# Reading a Nanobody Interface, One Mutant at a Time

The target is an inhibitor I9 domain-containing protein from Agaricineae, and the binder is a nanobody. The nanobody covers a surface with two characters. One part is greasy: the target's Ile21 and Val23 on a strand, and Ala53, Ile54 and Leu55 on a loop. The other is polar and mostly acidic, with Asp77, Glu80 and Asp82 near Tyr78. His49, Arg50 and Tyr51 complete the site. The structures and the binding verdicts alike were computed from predicted models; nothing here was measured.

Target sequence: MSGSTYFVRRLSTRLTSPEYIVVFKSTATKEQIDNYANEVNNNGGKVTHRYDAILDGFAAVIPDHFLNSLQASDIIDYIEPDGIVTTQ

Starting nanobody: EVQLVESGGGLVQPGGSLRLSCAASGRTSSILFVGWFRQAPGQEREFVALIFLRSGYTDYSDSAKGRFTISRDNAKNTVYLQMNSLKPEDTGVYFCAANRRGSPDLDYWGQGTQVTVSS

Predicted starting complex, target first:
Amino acid sequence: MSGSTYFVRRLSTRLTSPEYIVVFKSTATKEQIDNYANEVNNNGGKVTHRYDAILDGFAAVIPDHFLNSLQASDIIDYIEPDGIVTTQ
Amino acid sequence: EVQLVESGGGLVQPGGSLRLSCAASGRTSSILFVGWFRQAPGQEREFVALIFLRSGYTDYSDSAKGRFTISRDNAKNTVYLQMNSLKPEDTGVYFCAANRRGSPDLDYWGQGTQVTVSS
């Protein structure tokens, strides 16, 4: 059983859009974070909210093709999956 | 509803160590990450460290790096802050707080535990 395709039959009856939390290094400026948020929106994603006081970053729905681009960034520290999680 | 209870604070001499605990109860599956914050009298509450409960990713303030370690024990629903090489400027009330999944805010706060570093 392939891991990435096993849930497809029920997608339309459940909200299963994966969300990520993008955490920036302390060297990132607010302007740089805003620019990345805009790039997510411009590349088929959707920023759902900004963190301000508790961490430098945002939560967003991010397409796979743009996620790879974010992972290459030298000012992004960590990207946490925050979508609907099946067991495993 | 989630409840957070801190423990482990106390009086310690400079250079000493303390281990703080943050025990979570209630609907703990809604918690995405837990942070430690501190507040000295007359100061704003400041960030110390955070940990994402599923992944174990951690981040630290500049003042905590190298001296403090945040960790979790998911089986006990408890987050720890190991504080080493304590300085008088570490004195304050330490709070743990939790972010609810899908919220930009820290929705749950403990009542705090006092840490005093004095000779």

Residues are numbered sequentially along each chain, so the nanobody numbers follow no antibody scheme. At the start, the binder's Phe33 and Phe37 packed against the target's Ile54, Phe52 covered Ile21, Val23 and Glu80, and Arg101 formed a salt bridge with Asp82. Each mutant below was built on the running best and compared with it.

## 1. Serine 55 to glycine, aspartate 107 to leucine

This mutant combined serine 55 to glycine in CDR2 with aspartate 107 to leucine in CDR3, and was predicted to be beneficial. Ser55 had hydrogen-bonded to the target's Tyr78 and Glu80; Gly55 kept only faint contact with them. Asp107 had no steady partner, whereas Leu107 packed on Ile54. A greasy side chain suits that greasy loop, which may have outweighed the lost hydrogen bonds, though the two effects were not separated. Both substitutions were carried forward.

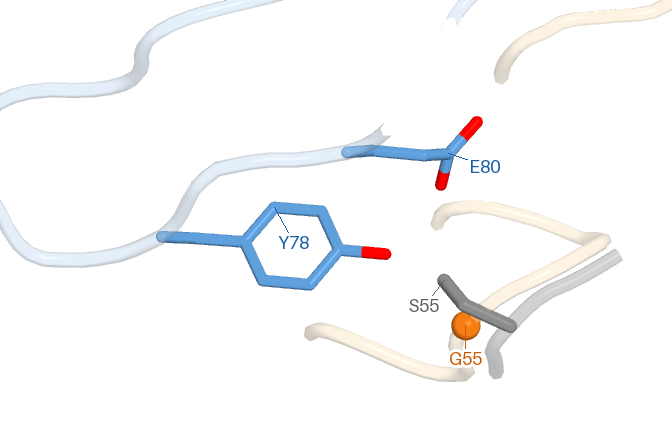
Serine 55 to glycine, with the old side chain in gray, the new residue in orange and the target's Tyr78 and Glu80 in blue. These views use one predicted model apiece and draw its polar contacts as dashes; a bond that most other predictions lack is treated as absent in the text.

## 2. Proline 104 to threonine, aspartate 105 to histidine

Here proline 104 became threonine and aspartate 105 became histidine, both in CDR3. The predicted effect was strongly negative, and the running best stood. Pro104 had packed on the target's His49, while Asp105 had no steady contact. The model could not place the mutant reliably, so its new contacts are unknown. Losing proline's rigidity may have unsettled the loop.

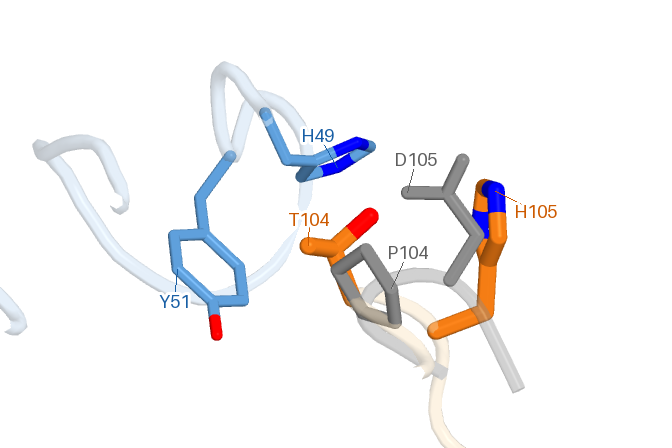
Proline 104 to threonine and aspartate 105 to histidine, near the target's His49 and Tyr51.

## 3. Tyrosine 57 to arginine, asparagine 99 to glutamine, leucine 106 to lysine

Tyrosine 57 to arginine, asparagine 99 to glutamine and leucine 106 to lysine were tried together. By the model, the result was neutral, and none was kept. Tyr57 had packed on the target's Val23, Asp77 and Tyr78 and hydrogen-bonded to Asp77; Arg57 packed on Tyr78 and Glu80 instead. Gln99 gained packing on Tyr51, while residue 106 had no steady contact before or after. The binder also shifted, and Arg101 lost its salt bridge with Glu80. Gains and losses may simply have balanced.

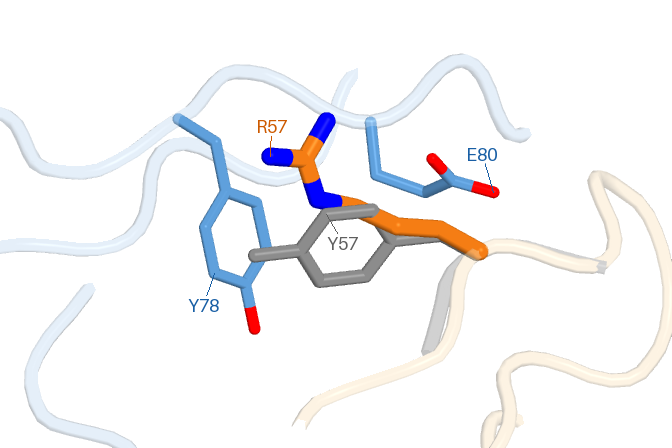
Tyrosine 57 to arginine, beside the target's Tyr78 and Glu80.

## 4. Phenylalanine 52 to leucine, tyrosine 57 to arginine, asparagine 99 to arginine

This mutant joined phenylalanine 52 to leucine and tyrosine 57 to arginine in CDR2 with asparagine 99 to arginine in CDR3. It was far less likely to bind, by the model, and was dropped. Phe52 had spread across the target's Ile21, Val23, Leu55 and Tyr78, and Asn99 had only brushed Tyr51. No trustworthy arrangement emerged for the mutant. Leucine is smaller than phenylalanine and lacks its aromatic ring, so it probably covers that patch less well, but the blame cannot be assigned to one substitution.

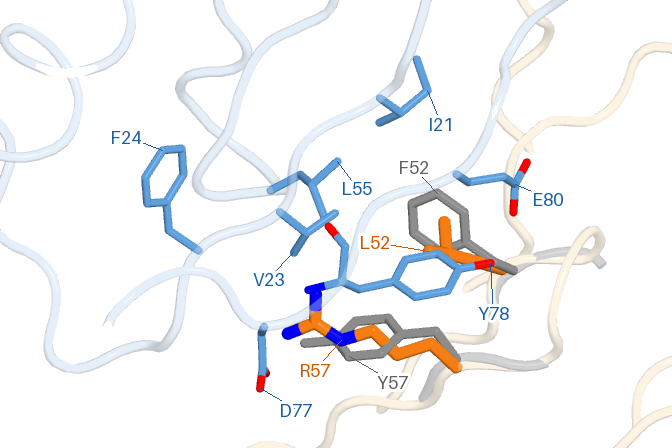
Phenylalanine 52 to leucine and tyrosine 57 to arginine, with the target's Ile21, Val23, Leu55, Tyr78 and Glu80 among the residues drawn.

## 5. Arginine 54 to serine, glycine 55 to serine

With arginine 54 and glycine 55 both changed to serine, predicted affinity fell sharply. The running best was unchanged. Arg54 had packed on the target's Glu80, and its side chain had hydrogen-bonded to the backbone of Pro81; Ser54 made only slight contact with Glu80. Ser55 did regain hydrogen bonds to Tyr78 and Glu80. However, the binder shifted, and Arg101 lost its salt bridge with Glu80. Serine is short and uncharged, likely a poor stand-in for arginine beside an acidic residue.

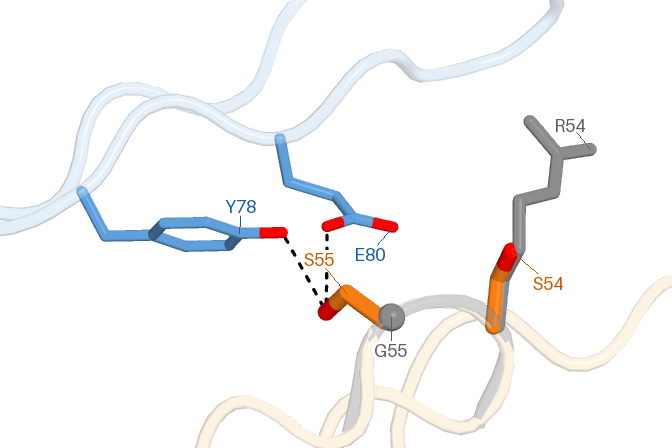
Arginine 54 to serine and glycine 55 to serine, facing the target's Tyr78 and Glu80.

## 6. Phenylalanine 33 to leucine, asparagine 99 to glutamine

Phenylalanine 33 to leucine in CDR1 was paired with asparagine 99 to glutamine in CDR3. The model judged this mutant more likely to bind, and both substitutions joined the running best. Leu33 kept the packing on the target's Ile54 and Leu55 that Phe33 had made. Gln99 packed on Tyr51, which Asn99 had hardly reached, and Leu32 also gained contact there. Glutamine's extra length may explain the new contact, although the pair was not tested separately.

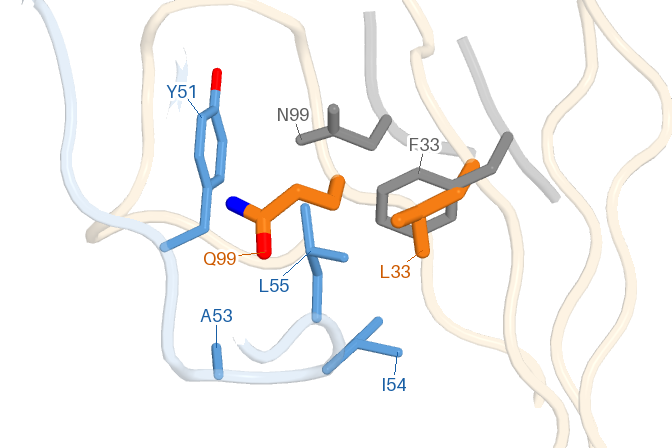
Phenylalanine 33 to leucine and asparagine 99 to glutamine, with the target's Tyr51, Ala53, Ile54 and Leu55.

## 7. Valine 34 to methionine, tyrosine 57 to arginine

Next came valine 34 to methionine in CDR1 with tyrosine 57 to arginine in CDR2. This mutant was predicted to be deleterious, so neither substitution was retained. Arg57 formed a salt bridge with the target's Glu80 and still packed on Tyr78, but Tyr57's hydrogen bond to Asp77 was gone. Phe52 lost Val23, and Leu50 lost Ile54. Residue 34 touched nothing steadily in either version. The contacts do not settle why the balance was unfavorable.

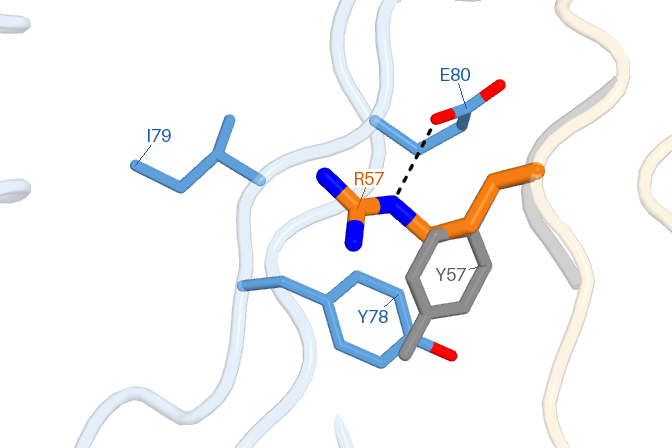
Tyrosine 57 to arginine, near the target's Tyr78, Ile79 and Glu80.

## 8. Tyrosine 57 to arginine, arginine 100 to aspartate, leucine 106 to lysine

Tyrosine 57 to arginine returned, now with arginine 100 to aspartate and leucine 106 to lysine in CDR3. The predicted effect was positive, and all three substitutions were carried forward. Arg57 packed on the target's Tyr78 and Glu80 and formed a salt bridge with Glu80, to which its backbone also hydrogen-bonded. Asp100 barely met Tyr51, as Arg100 had, and Lys106 had no steady contact. Arginine's positive charge suits Glu80, but the previous mutant had that salt bridge too. The contacts therefore leave the role of the companions open.

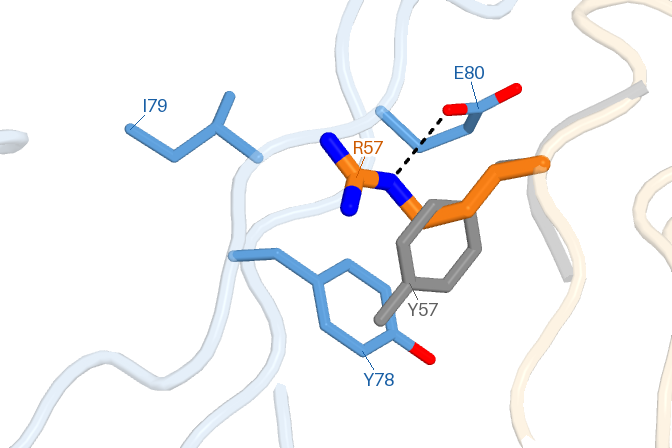
Tyrosine 57 to arginine in this second combination, with the target's Tyr78, Ile79 and Glu80.

## 9. Alanine 97 to methionine, arginine 101 to asparagine

Alanine 97 to methionine and arginine 101 to asparagine both altered CDR3. Predicted affinity dropped by a wide margin, leaving the running best in place. Ala97 had lain at the edge of the target's Ile54. Arg101 had formed a salt bridge with Asp82, and its backbone had hydrogen-bonded to Tyr51. The mutant's placement was too uncertain to read. Asparagine carries no charge to pair with Asp82, a plausible part of the loss.

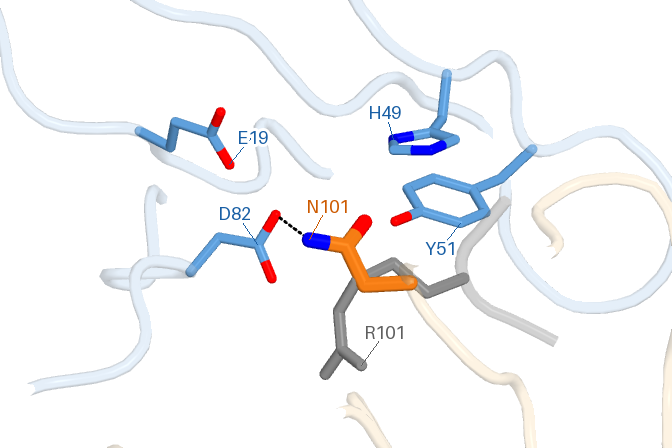
Arginine 101 to asparagine, with the target's Glu19, His49, Tyr51 and Asp82.

## 10. Glycine 56 to valine, aspartate 59 to glycine, arginine 101 to serine

This mutant carried glycine 56 to valine, aspartate 59 to glycine and arginine 101 to serine. It was predicted to be strongly deleterious and was set aside. Gly56's backbone had hydrogen-bonded to the target's Glu80, and Arg101 had paired with Asp82. Asp59 had sat near Asp77, a like charge whose removal might have been expected to help. Any such relief did not rescue the mutant, for which no reliable contacts could be read. As with asparagine, serine cannot supply the positive charge facing Asp82.

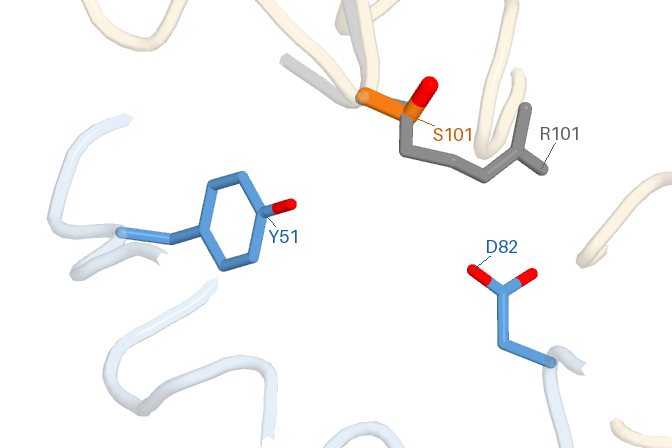
Arginine 101 to serine, beside the target's Tyr51 and Asp82.

## 11. Glycine 55 to proline, proline 104 to leucine, leucine 107 to glutamate

Glycine 55 to proline, proline 104 to leucine and leucine 107 to glutamate were introduced at once. By the model, this mutant was much less likely to bind, and the running best held. Pro104 had packed on the target's His49, Arg50 and Tyr51, and Leu107 on Ala53 and Ile54; Gly55 had lightly touched Glu80 and Pro81. The modelled complex was too unsure to show what replaced them. A charged glutamate probably fits poorly against Ala53 and Ile54, but three changes share the result.

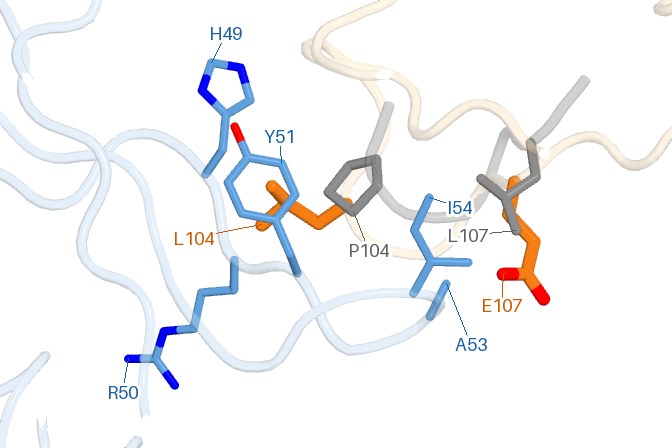
Proline 104 to leucine and leucine 107 to glutamate, with the target's His49, Arg50, Tyr51, Ala53 and Ile54.

## 12. Arginine 54 to lysine, leucine 107 to tyrosine

Arginine 54 to lysine was combined with leucine 107 to tyrosine. The predicted effect was heavily negative, and neither was adopted. Lys54 kept the side-chain hydrogen bond to the backbone of the target's Asp82 and the packing on that residue, but lost Ile84. Tyr107 kept Ala53 and lost Ile54, although Ala97 gained contact with Ile54. These modest changes do not fully explain so large a fall.

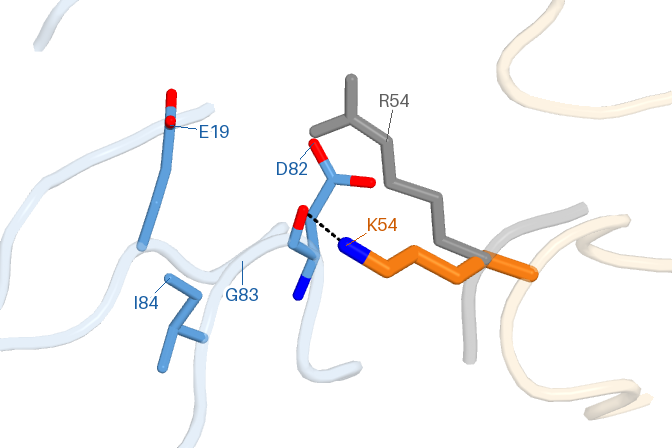
Arginine 54 to lysine, with the target's Glu19, Asp82, Gly83 and Ile84.

## 13. Glycine 55 to arginine, arginine 57 to tyrosine

In CDR2, glycine 55 became arginine and arginine 57 went back to tyrosine. Predicted affinity fell steeply, and the running best remained. Arg55 packed on the target's Glu80 and Pro81, and Tyr57 recovered its hydrogen bond to Asp77. In exchange, the salt bridge from Arg57 to Glu80 disappeared, Arg54 stopped packing on Asp82, and Leu32 lost Tyr51. Losing the charge pair at Glu80 may have cost more than the new contacts returned.

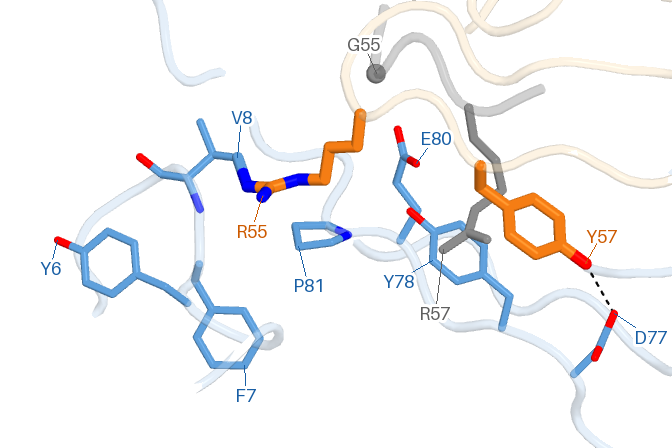
Glycine 55 to arginine and arginine 57 to tyrosine, with the target's Asp77, Tyr78, Glu80 and Pro81 among the residues drawn.

## 14. Glycine 55 to serine, arginine 57 to serine

Both glycine 55 and arginine 57 were changed to serine. The mutant was less likely to bind, by the model, and was not kept. Each serine hydrogen-bonded to the target's Glu80, but Arg57's salt bridge with Glu80 and its packing on Tyr78 were lost. Small, neutral serines probably could not make up for a long, positively charged side chain.

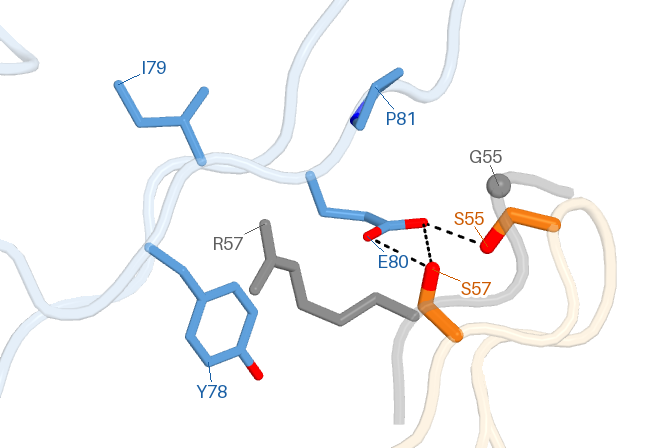
Glycine 55 to serine and arginine 57 to serine, around the target's Tyr78, Ile79, Glu80 and Pro81.

## 15. Leucine 33 to valine, aspartate 59 to threonine, arginine 101 to asparagine

Leucine 33 to valine, aspartate 59 to threonine and arginine 101 to asparagine formed this mutant. It was predicted to be markedly deleterious, so the running best was untouched. Leu33 had packed on the target's Ile54 and Leu55, Asp59 had faced Asp77, and Arg101 had paired with Asp82. The new interface could not be modelled dependably. Losing Arg101's positive charge is again a reasonable suspect, not an isolated cause.

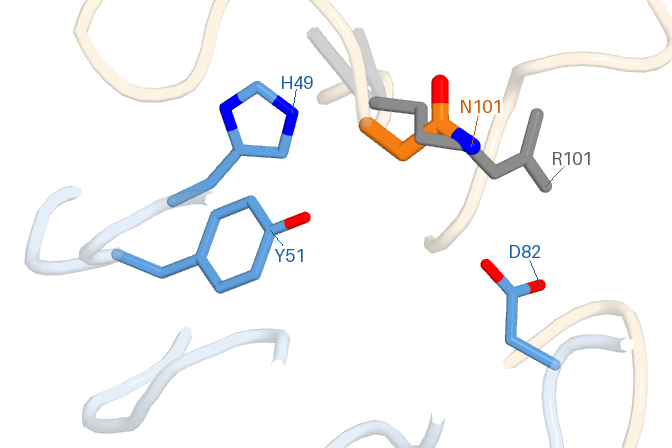
Arginine 101 to asparagine, near the target's His49, Tyr51 and Asp82.

## 16. Leucine 33 to valine, arginine 57 to aspartate

Leucine 33 to valine was paired with arginine 57 to aspartate. The predicted effect was severely negative, and both substitutions were rejected. Leu33 had covered the target's Ile54 and Leu55, while Arg57 had packed on Tyr78 and bridged to Glu80. The model gave no firm picture of the mutant. Aspartate would place a negative charge where Arg57 had met acidic Glu80, a likely source of repulsion.

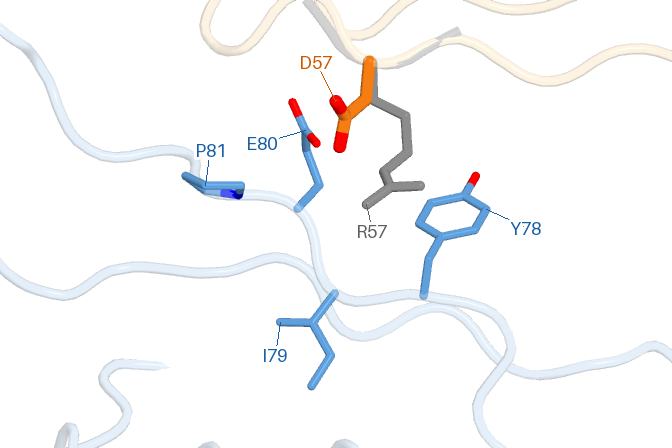
Arginine 57 to aspartate, with the target's Tyr78, Ile79, Glu80 and Pro81.

## The best design overall

The overall best was the mutant from section 8, predicted to bind far better than the start, with moderate confidence in its modelled interface. It combined glycine 55, leucine 107, leucine 33, glutamine 99, arginine 57, aspartate 100 and lysine 106.

Final nanobody: EVQLVESGGGLVQPGGSLRLSCAASGRTSSILLVGWFRQAPGQEREFVALIFLRGGRTDYSDSAKGRFTISRDNAKNTVYLQMNSLKPEDTGVYFCAAQDRGSPDKLYWGQGTQVTVSS

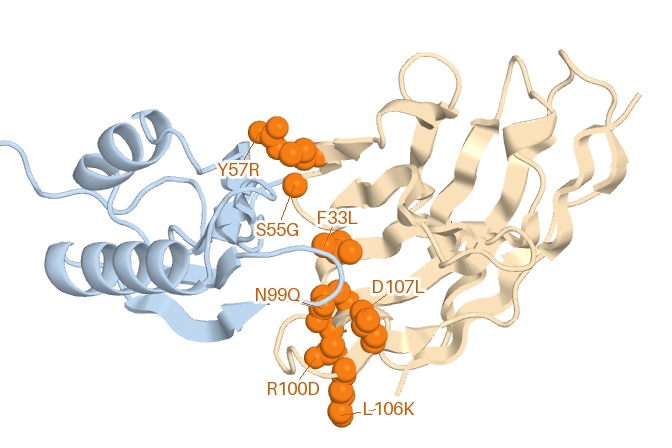
The whole final complex, with the target in pale blue, the binder in pale orange and the side chains that differ from the start as orange spheres.

## What this target wants from a binder

The predictions favor a binder that matches both halves of the surface. For the target's Ile54 and its neighbors, they favor leucine at binder positions 33 and 107, with Phe37 also packing there. Valine at 33, and glutamate or tyrosine at 107, appeared only in losing combinations. Phe52 spans Ile21, Leu55, Tyr78 and Glu80; its one replacement, leucine, came in a mutant that fared far worse.

Against the acidic side, positive charge looks valuable. Arg101 pairs with Asp82, and every mutant replacing it was predicted to be much worse. Arg57 pairs with Glu80, but its gain depended on the company it kept. Arg54 reaches Asp82 and Ile84, and even the mutant with lysine there fell sharply.

Gly55 is best left alone on this evidence, since serine, proline and arginine all featured in losing mutants. Pro104, packed on His49, Arg50 and Tyr51, also looks worth keeping, while Gln99 adds contact with Tyr51. The main things to avoid are negative charge facing Glu80 or the Ile54 loop, and loss of the arginines. Asp59, close to Asp77, remains an open question: it was changed only alongside Arg101. Most substitutions were tested in company, so these lessons are leads for single-substitution tests, not settled rules.